The target is the phage gp6-like head-tail connector protein from Eubacteriales.

Target sequence: MPIPEEYQDLVRSYCQEPEPDEADLLALNQAWDSSAAYLEGAGVSRPPVENVARTALWLGVMLPMVLDGYDQRGAQFEQGKLQDNPVFRRKLVQLKLTEPLPEEAGP

Starting nanobody, numbered sequentially rather than by an antibody scheme: QVQLQESGGGLVQAGSSLRLACAATGSLPRILLMGWYRQAPGKQRGMVAIIFSTRKIKYADSVKGRFTISRDNAKNTVYLQMNSLKPEDTATYYCHALTFDFRYGDVDLDLYWGQGTQVTVSS

Folding the sequences together gives this model.
């Protein structure tokens, strides 16, 4: 999944790529997709944008992961440094513990 | 510090129009999104409309085609044009903004809410 249109400016700004070429854009989209997949596997779903407070928390976890994957240096990731970052871990734990119940769907 | 001030609410007849405004003042970091929520007594708070910094817009299904969100960047103001109002639209309408700031190599995402403006639609 590529970066959703609504978050493209945010991700590009955070990763210091305001005008990425095709190769950079592909790498950003791959880092986004990998980060989202990791969170899904950890039991954290992407919140609907209507839940603005949870979206803020989720983006606060997503952006560092995307930057780490985009730079491909992986120092934090390879050595587990991002996973050992107490601010990151606190946000991730909060996401897991507060995962909302599914909304009741209409017909 | 950001402050959001809503205006434009009131009591109107069904079928009427209202235009809400939300002015943002103070020291504004970059805005990811602004929008409107509403809450009627005894009901859950619900999203009405969101406009992103990319200008992408999202509406609740119940207001599509009747409400229009817009933004005046020069005034740091977002508007909600509400047409064909129904009694079901009666609620307190809250403006909100999600900001971001990249400080000290980190990301801060902060959520701000206005105090609310009452919209009452009589049949």
């Amino acid at each position: 999944m590529p970066i959703p249109e609504e978050y493209q400016d945010l991700v590009r700004s955070y990763c210091q790529e305001p005008e990425p070429d095709e190769a950079d854009l592909l790498a950003l989209n791959q880092a986004w997709d990998s980060s989202a997949a990791y969170l899904e596997g950890a039991g954290v779903s992407r919140p609907p944008v209507e839940n603005v407070a949870r979206t803020a928390l989720w983006l606060g976890v997503m952006l560092p992961m995307v930057l780490d994957g985009y730079d491909q240096r992986g120092a934090q990731f390879e050595q587990g440094k991002l996973q050992d970052n107490p601010v990151f871990r606190r946000k991730l734990v909060q996401l897991k513990l507060t995962e909302p119940l599914p909304e009741e769907a209409g017909p | 510090q950001v402050q959001l001030q809503e205006s434009g609410g009131g009591l109107v007849q069904a079928g009427s129009s209202l235009r809400l405004a939300c002015a943002a003042t103070g020291s504004l970091p970059r805005i990811l999104l602004m929008g409107w929520y509403r809450q009627a007594p005894g009901k859950q708070r619900g999203m009405v409309a969101i406009i992103f910094s990319t200008r992408k817009i999202k509406y609740a299904d119940s207001v599509k085609g009747r409400f229009t969100i817009s933004r005046d960047n020069a005034k740091n103001t977002v508007y909600l044009q509400m047409n064909s109002l129904k009694p079901e639209d009666t609620a307190t309408y809250y403006c909100h903004a999600l900001t971001f700031d990249f400080r000290y190599g980190d990301v801060d995402l902060d959520l701000y809410w206005g105090q609310g403006t009452q919209v009452t639609v009589s049949s």

All structures and outcomes described here are computational predictions, not laboratory measurements.

## Positions 53 and 102

The first mutant combines S to K at position 53 with F to G at position 102. In the binder, S53 of CDR2 grazes target D9, while F102 of CDR3 rests against target L10, S13 and Y14. The pair is strongly disfavored by the calculation, and no reliable pose emerges. Glycine removes a broad hydrophobic contact, a plausible cause, though the replacements cannot be separated.

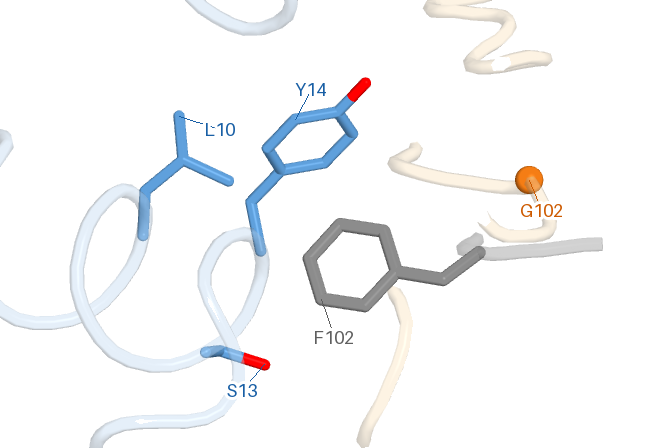
F to G at position 102, with the old side chain in gray, the new residue in orange and target L10, S13 and Y14 in blue. Here and below, any dashes link polar atoms that lie close in one sampled model; the text goes by what most predictions agree on, which may be fewer bonds.

## Tryptophan at 102

F to W at position 102 enlarges the ring lying against target L10, S13 and Y14. Predicted affinity falls. W102 retains only the Y14 contact, suggesting that the indole fits this helical surface less well.

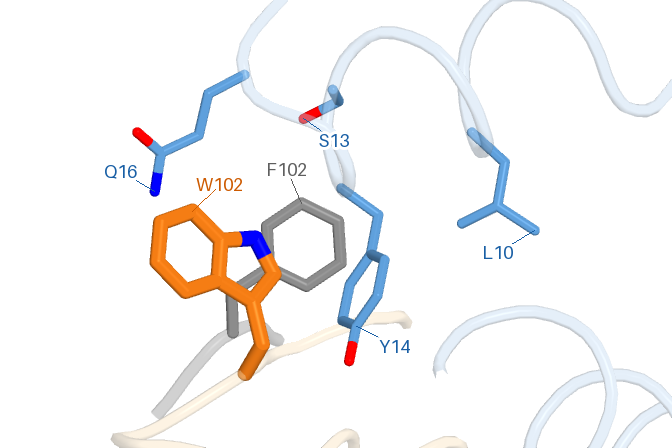
F to W at position 102, beside target L10, S13, Y14 and Q16.

## Lysine at 102

F to K at position 102 offers the same patch a flexible, charged side chain. This is predicted to impair binding. K102 touches target Y14 and hydrogen-bonds to its backbone, which apparently does not compensate for leaving L10 and S13.

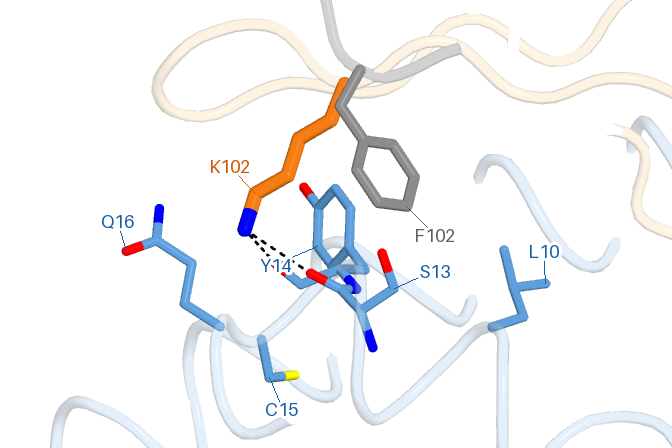
F to K at position 102, near target L10 and S13 through Q16.

## Positions 30 and 100

R to Q at position 30 accompanies F to M at position 100. R30, in CDR1, hydrogen-bonds to target S13, and F100, in CDR3, contacts target L10. The mutant is predicted to be severely deleterious, and the model cannot place it with confidence. Either the shorter polar side chain or the missing ring could be responsible.

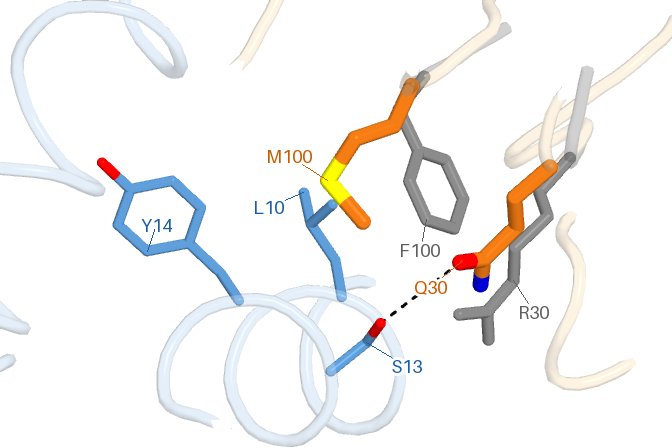
R to Q at position 30 and F to M at position 100, with target L10, S13 and Y14.

## Positions 56 and 102

K to R at position 56 is paired with F to N at position 102. K56, in CDR2, lies against target E5 and E6 and forms a salt bridge with E6; F102 covers target L10, S13 and Y14. Predicted affinity falls sharply, leaving no dependable pose. Since arginine preserves the charge, the small polar N102 is the likelier cause.

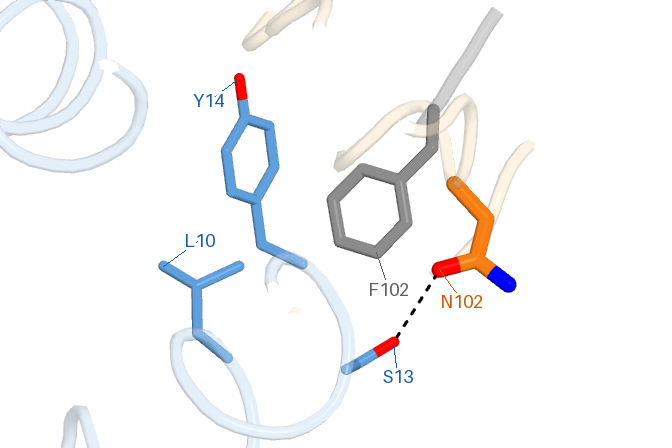
F to N at position 102, facing target L10, S13 and Y14.

## Position 111

L to M at position 111 alters a CDR3 contact with target V52 and A53. The replacement is predicted to be neutral and is not retained. M111 keeps both neighbors, as suits a similarly sized hydrophobic residue, although binder L98 loses touch with target A56.

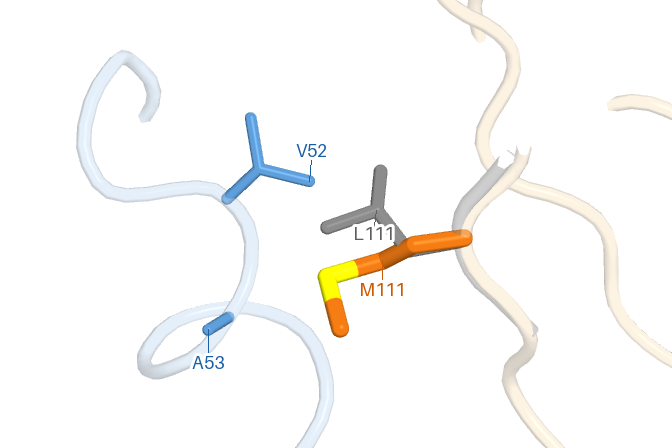
L to M at position 111, against target V52 and A53.

## Positions 33 and 102

This mutant carries L to P at position 33 and F to A at position 102. L33, in CDR1, brushes target V49 and V52, and F102 occupies the patch around target Y14. The pair is predicted to destabilize the complex greatly, and its placement is uncertain. Proline may distort CDR1, alanine may leave the patch uncovered, or both.

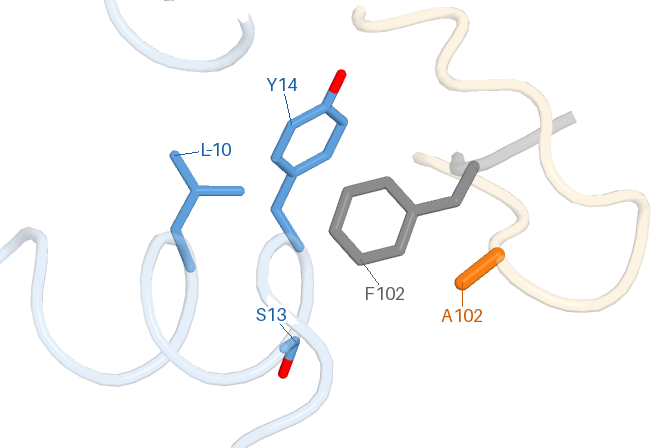
F to A at position 102, laid onto the earlier design's pose, with target L10, S13 and Y14.

## Position 53

S to R at position 53 lengthens the residue that just reaches target D9. Predicted affinity is essentially unchanged, and the starting design remains the running best. R53 forms a salt bridge with D9, while binder F52 gains target Y7 and binder D106 a backbone hydrogen bond to target Y14. Desolvating the charges may offset these gains.

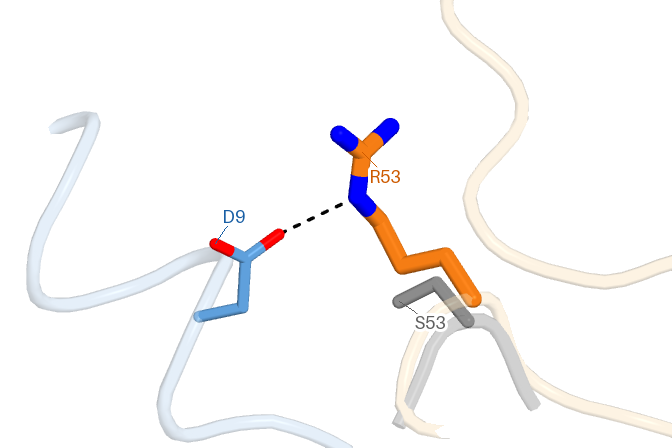
S to R at position 53, beside target D9.

## Position 54

T to N at position 54 changes a CDR2 residue resting on target D9. The calculation favors this mutant, which becomes the running best. N54 gives up D9 and hydrogen-bonds to the backbone of target E5, probably because its amide reaches farther than the threonine hydroxyl.

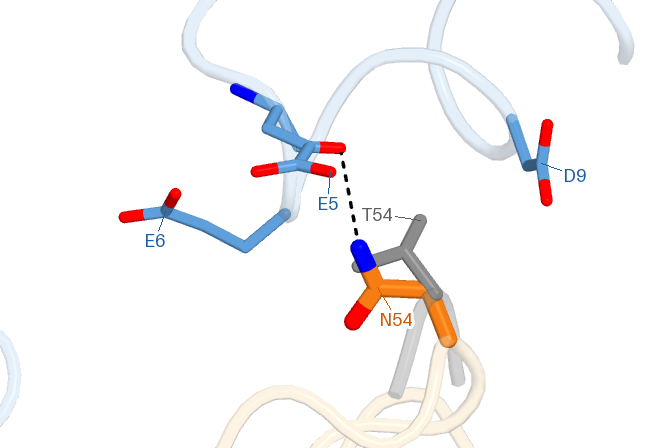
T to N at position 54, with target E5, E6 and D9.

## Position 52

F to L at position 52 removes a CDR2 ring that, in the running best, contacts target E6, Y7 and V49. The replacement is predicted to be deleterious. L52 reaches only E6, and small gains by binder L33 and I50 apparently cannot replace a ring spanning the target's helix and loop.

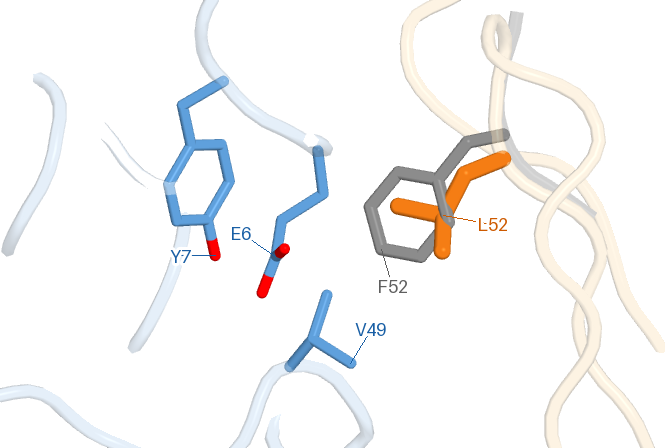
F to L at position 52, among target E6, Y7 and V49.

## Positions 54 and 102

N to R at position 54 joins F to P at position 102, changing the residues that engage the target's E5 backbone and its L10, S13 and Y14 patch. The calculation strongly disfavors the pair and settles on no credible pose. Both contacts are at risk, and proline may also bend CDR3.

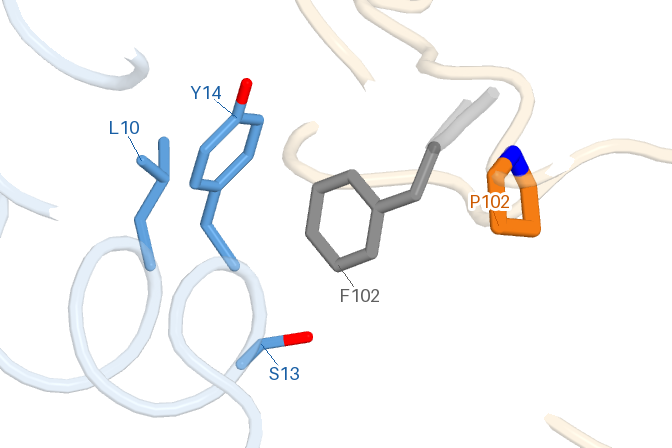
F to P at position 102, opposite target L10, S13 and Y14.

## Position 30

R to Y at position 30 replaces the hydrogen-bond partner of target S13. Predicted affinity drops steeply. Y30 settles against target L10, binder F102 loses that residue, and binder F100 gains target Y14 and L63. A salt bridge between binder D106 and target K91 also disappears. The added ring may be displacing CDR3.

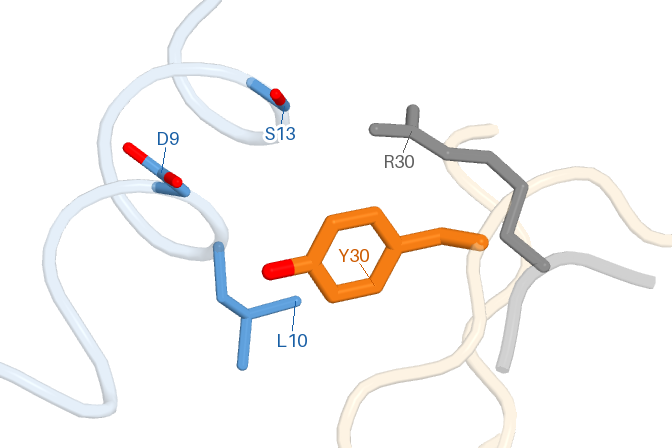
R to Y at position 30, near target D9, L10 and S13.

## Position 98

L to S at position 98 shortens a CDR3 side chain touching target V52 and A56. This is predicted to stabilize the complex, and S98 joins N54 in the running best. Serine only skims V52, but binder L111 now reaches A56 and F102 reaches target L63, while D108 takes over the salt bridge to target K91 from D106. The smaller residue may let the loop settle, although binder L32 and K56 lose some contact.

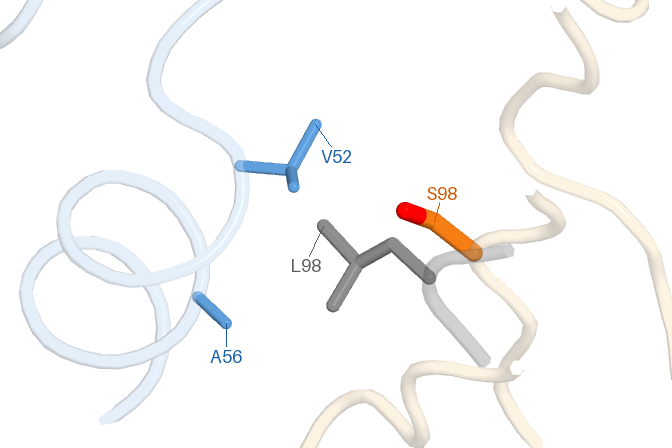
L to S at position 98, with target V52 and A56.

## Positions 52 and 102

F to I at position 52 is combined with F to I at position 102. The first ring now contacts target E6 and V49, the second target L10, S13, Y14 and L63. The mutant is predicted to impair binding. I52 loses V49, I102 loses L10 and L63, and the N54 hydrogen bond disappears. Hydrophobicity without a ring's reach seems insufficient, though neither replacement is isolated.

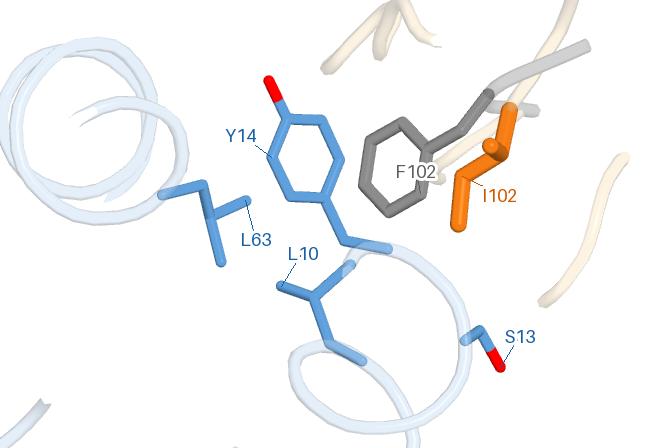
F to I at position 102, beside target L10, S13, Y14 and L63.

## Positions 30 and 50

R to S at position 30 comes with I to L at position 50. R30 now only grazes target D9 and S13, while I50, in CDR2, contacts target V49. Predicted affinity holds level, and neither replacement is kept. L50 preserves the V49 contact and S30 makes no consistent one, so arginine appears dispensable in this background.

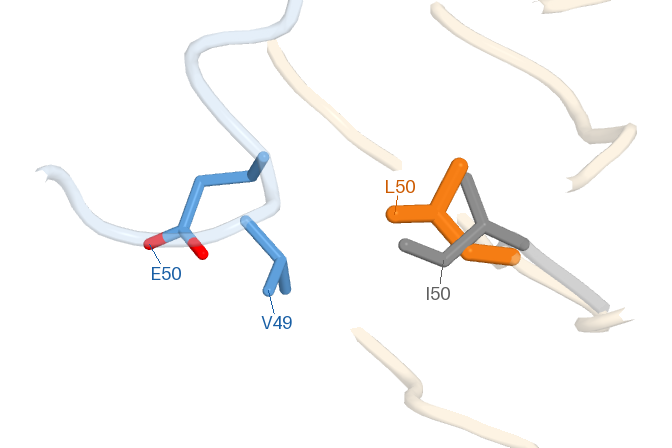
I to L at position 50, next to target V49 and E50.

## Positions 52 and 98

F to Y at position 52 accompanies S to R at position 98. F52 lies against target E6 and V49, and S98 lightly touches target V52. The pair is predicted to be highly deleterious and yields no trustworthy pose. A bulky charge where a smaller residue was favored is a plausible cause, but the added hydroxyl may contribute.

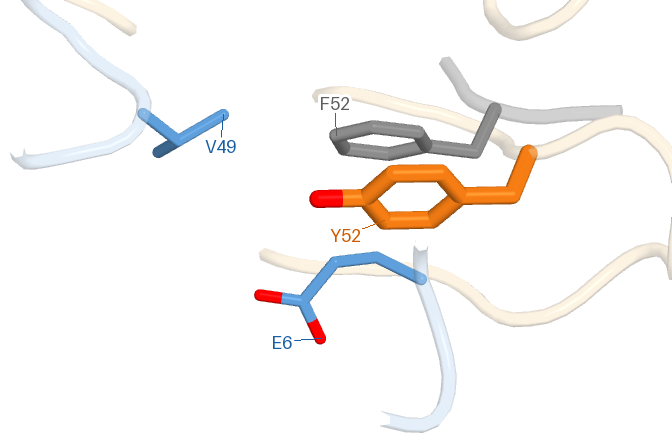
F to Y at position 52, with target E6 and V49.

## Position 109

L to F at position 109 enlarges a CDR3 residue currently touching target A56. The calculation is indifferent, and the running best stands. F109 contacts target L10, A56 and L59, but binder F102 loses target L63 and L111 loses A56, so the gains and losses may cancel.

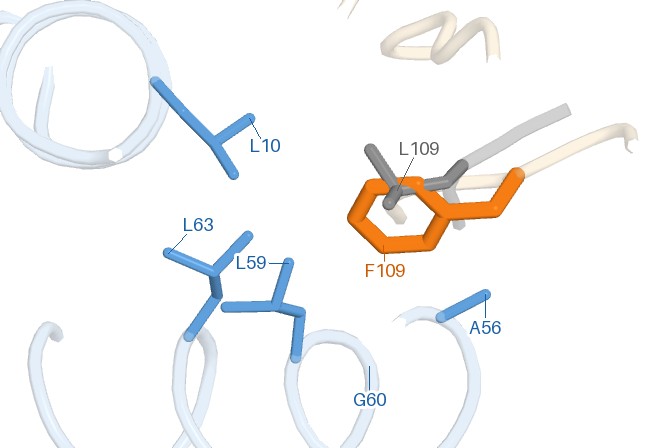
L to F at position 109, among target L10, A56, L59, G60 and L63.

## Positions 58 and 109

K to F at position 58 is combined with L to F at position 109. K58, in CDR2, forms a salt bridge with target E50, and L109 touches target A56. The mutant is predicted to improve binding and becomes the running best. F58 lies against target E6 and V49, binder F52 regains target Y7, and F109 again spans target L10, A56 and L59. Because F109 alone is predicted to be neutral, the gain probably comes from F58 extending the nonpolar contact around V49, although it may need F109 to do so.

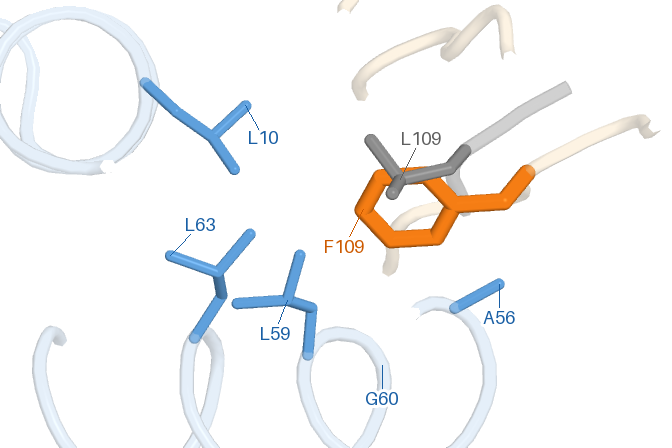
L to F at position 109 in the double mutant, with target L10, A56, L59, G60 and L63.

## What the predictions favor

The best design overall carries N54, F58, S98 and F109. It is strongly favored over the start by the calculation, and its interface is modelled with confidence.

Final sequence: QVQLQESGGGLVQAGSSLRLACAATGSLPRILLMGWYRQAPGKQRGMVAIIFSNRKIFYADSVKGRFTISRDNAKNTVYLQMNSLKPEDTATYYCHASTFDFRYGDVDFDLYWGQGTQVTVSS

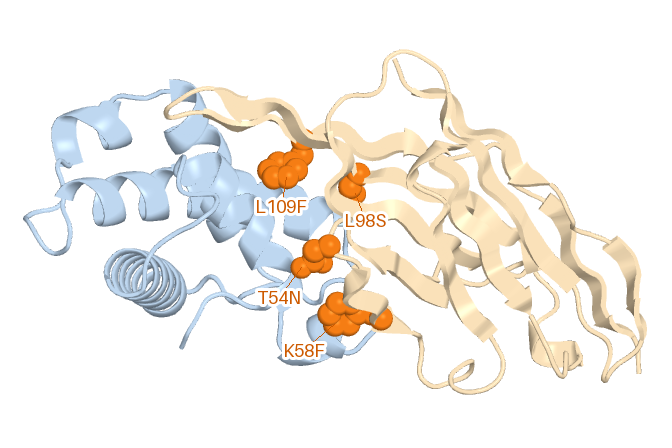
The final complex, with the target in pale blue, the binder in pale orange and the side chains that differ from the start as orange spheres.

The predictions favor a largely hydrophobic binder face. Phenylalanine at 102 covers target L10, S13 and Y14, supported by F100 at L10, and every mutant lacking it is disfavored. Phenylalanines at 52 and 58 cover target E6 and V49. Position 109 accepts leucine or phenylalanine near target A56, and 111 accepts leucine or methionine at target V52 and A53, while small serine is preferred to leucine at 98.

Among polar contacts, the calculation prefers asparagine at 54, directed at the backbone of target E5. Salt bridges appear less decisive: adding one to target D9 brings no predicted gain, and the one to target E50 can be traded for a ring. The predictions advise against tyrosine at 30, leucine at 52 and any of the tested departures from phenylalanine at 102, and more tentatively against a large charged residue at 98.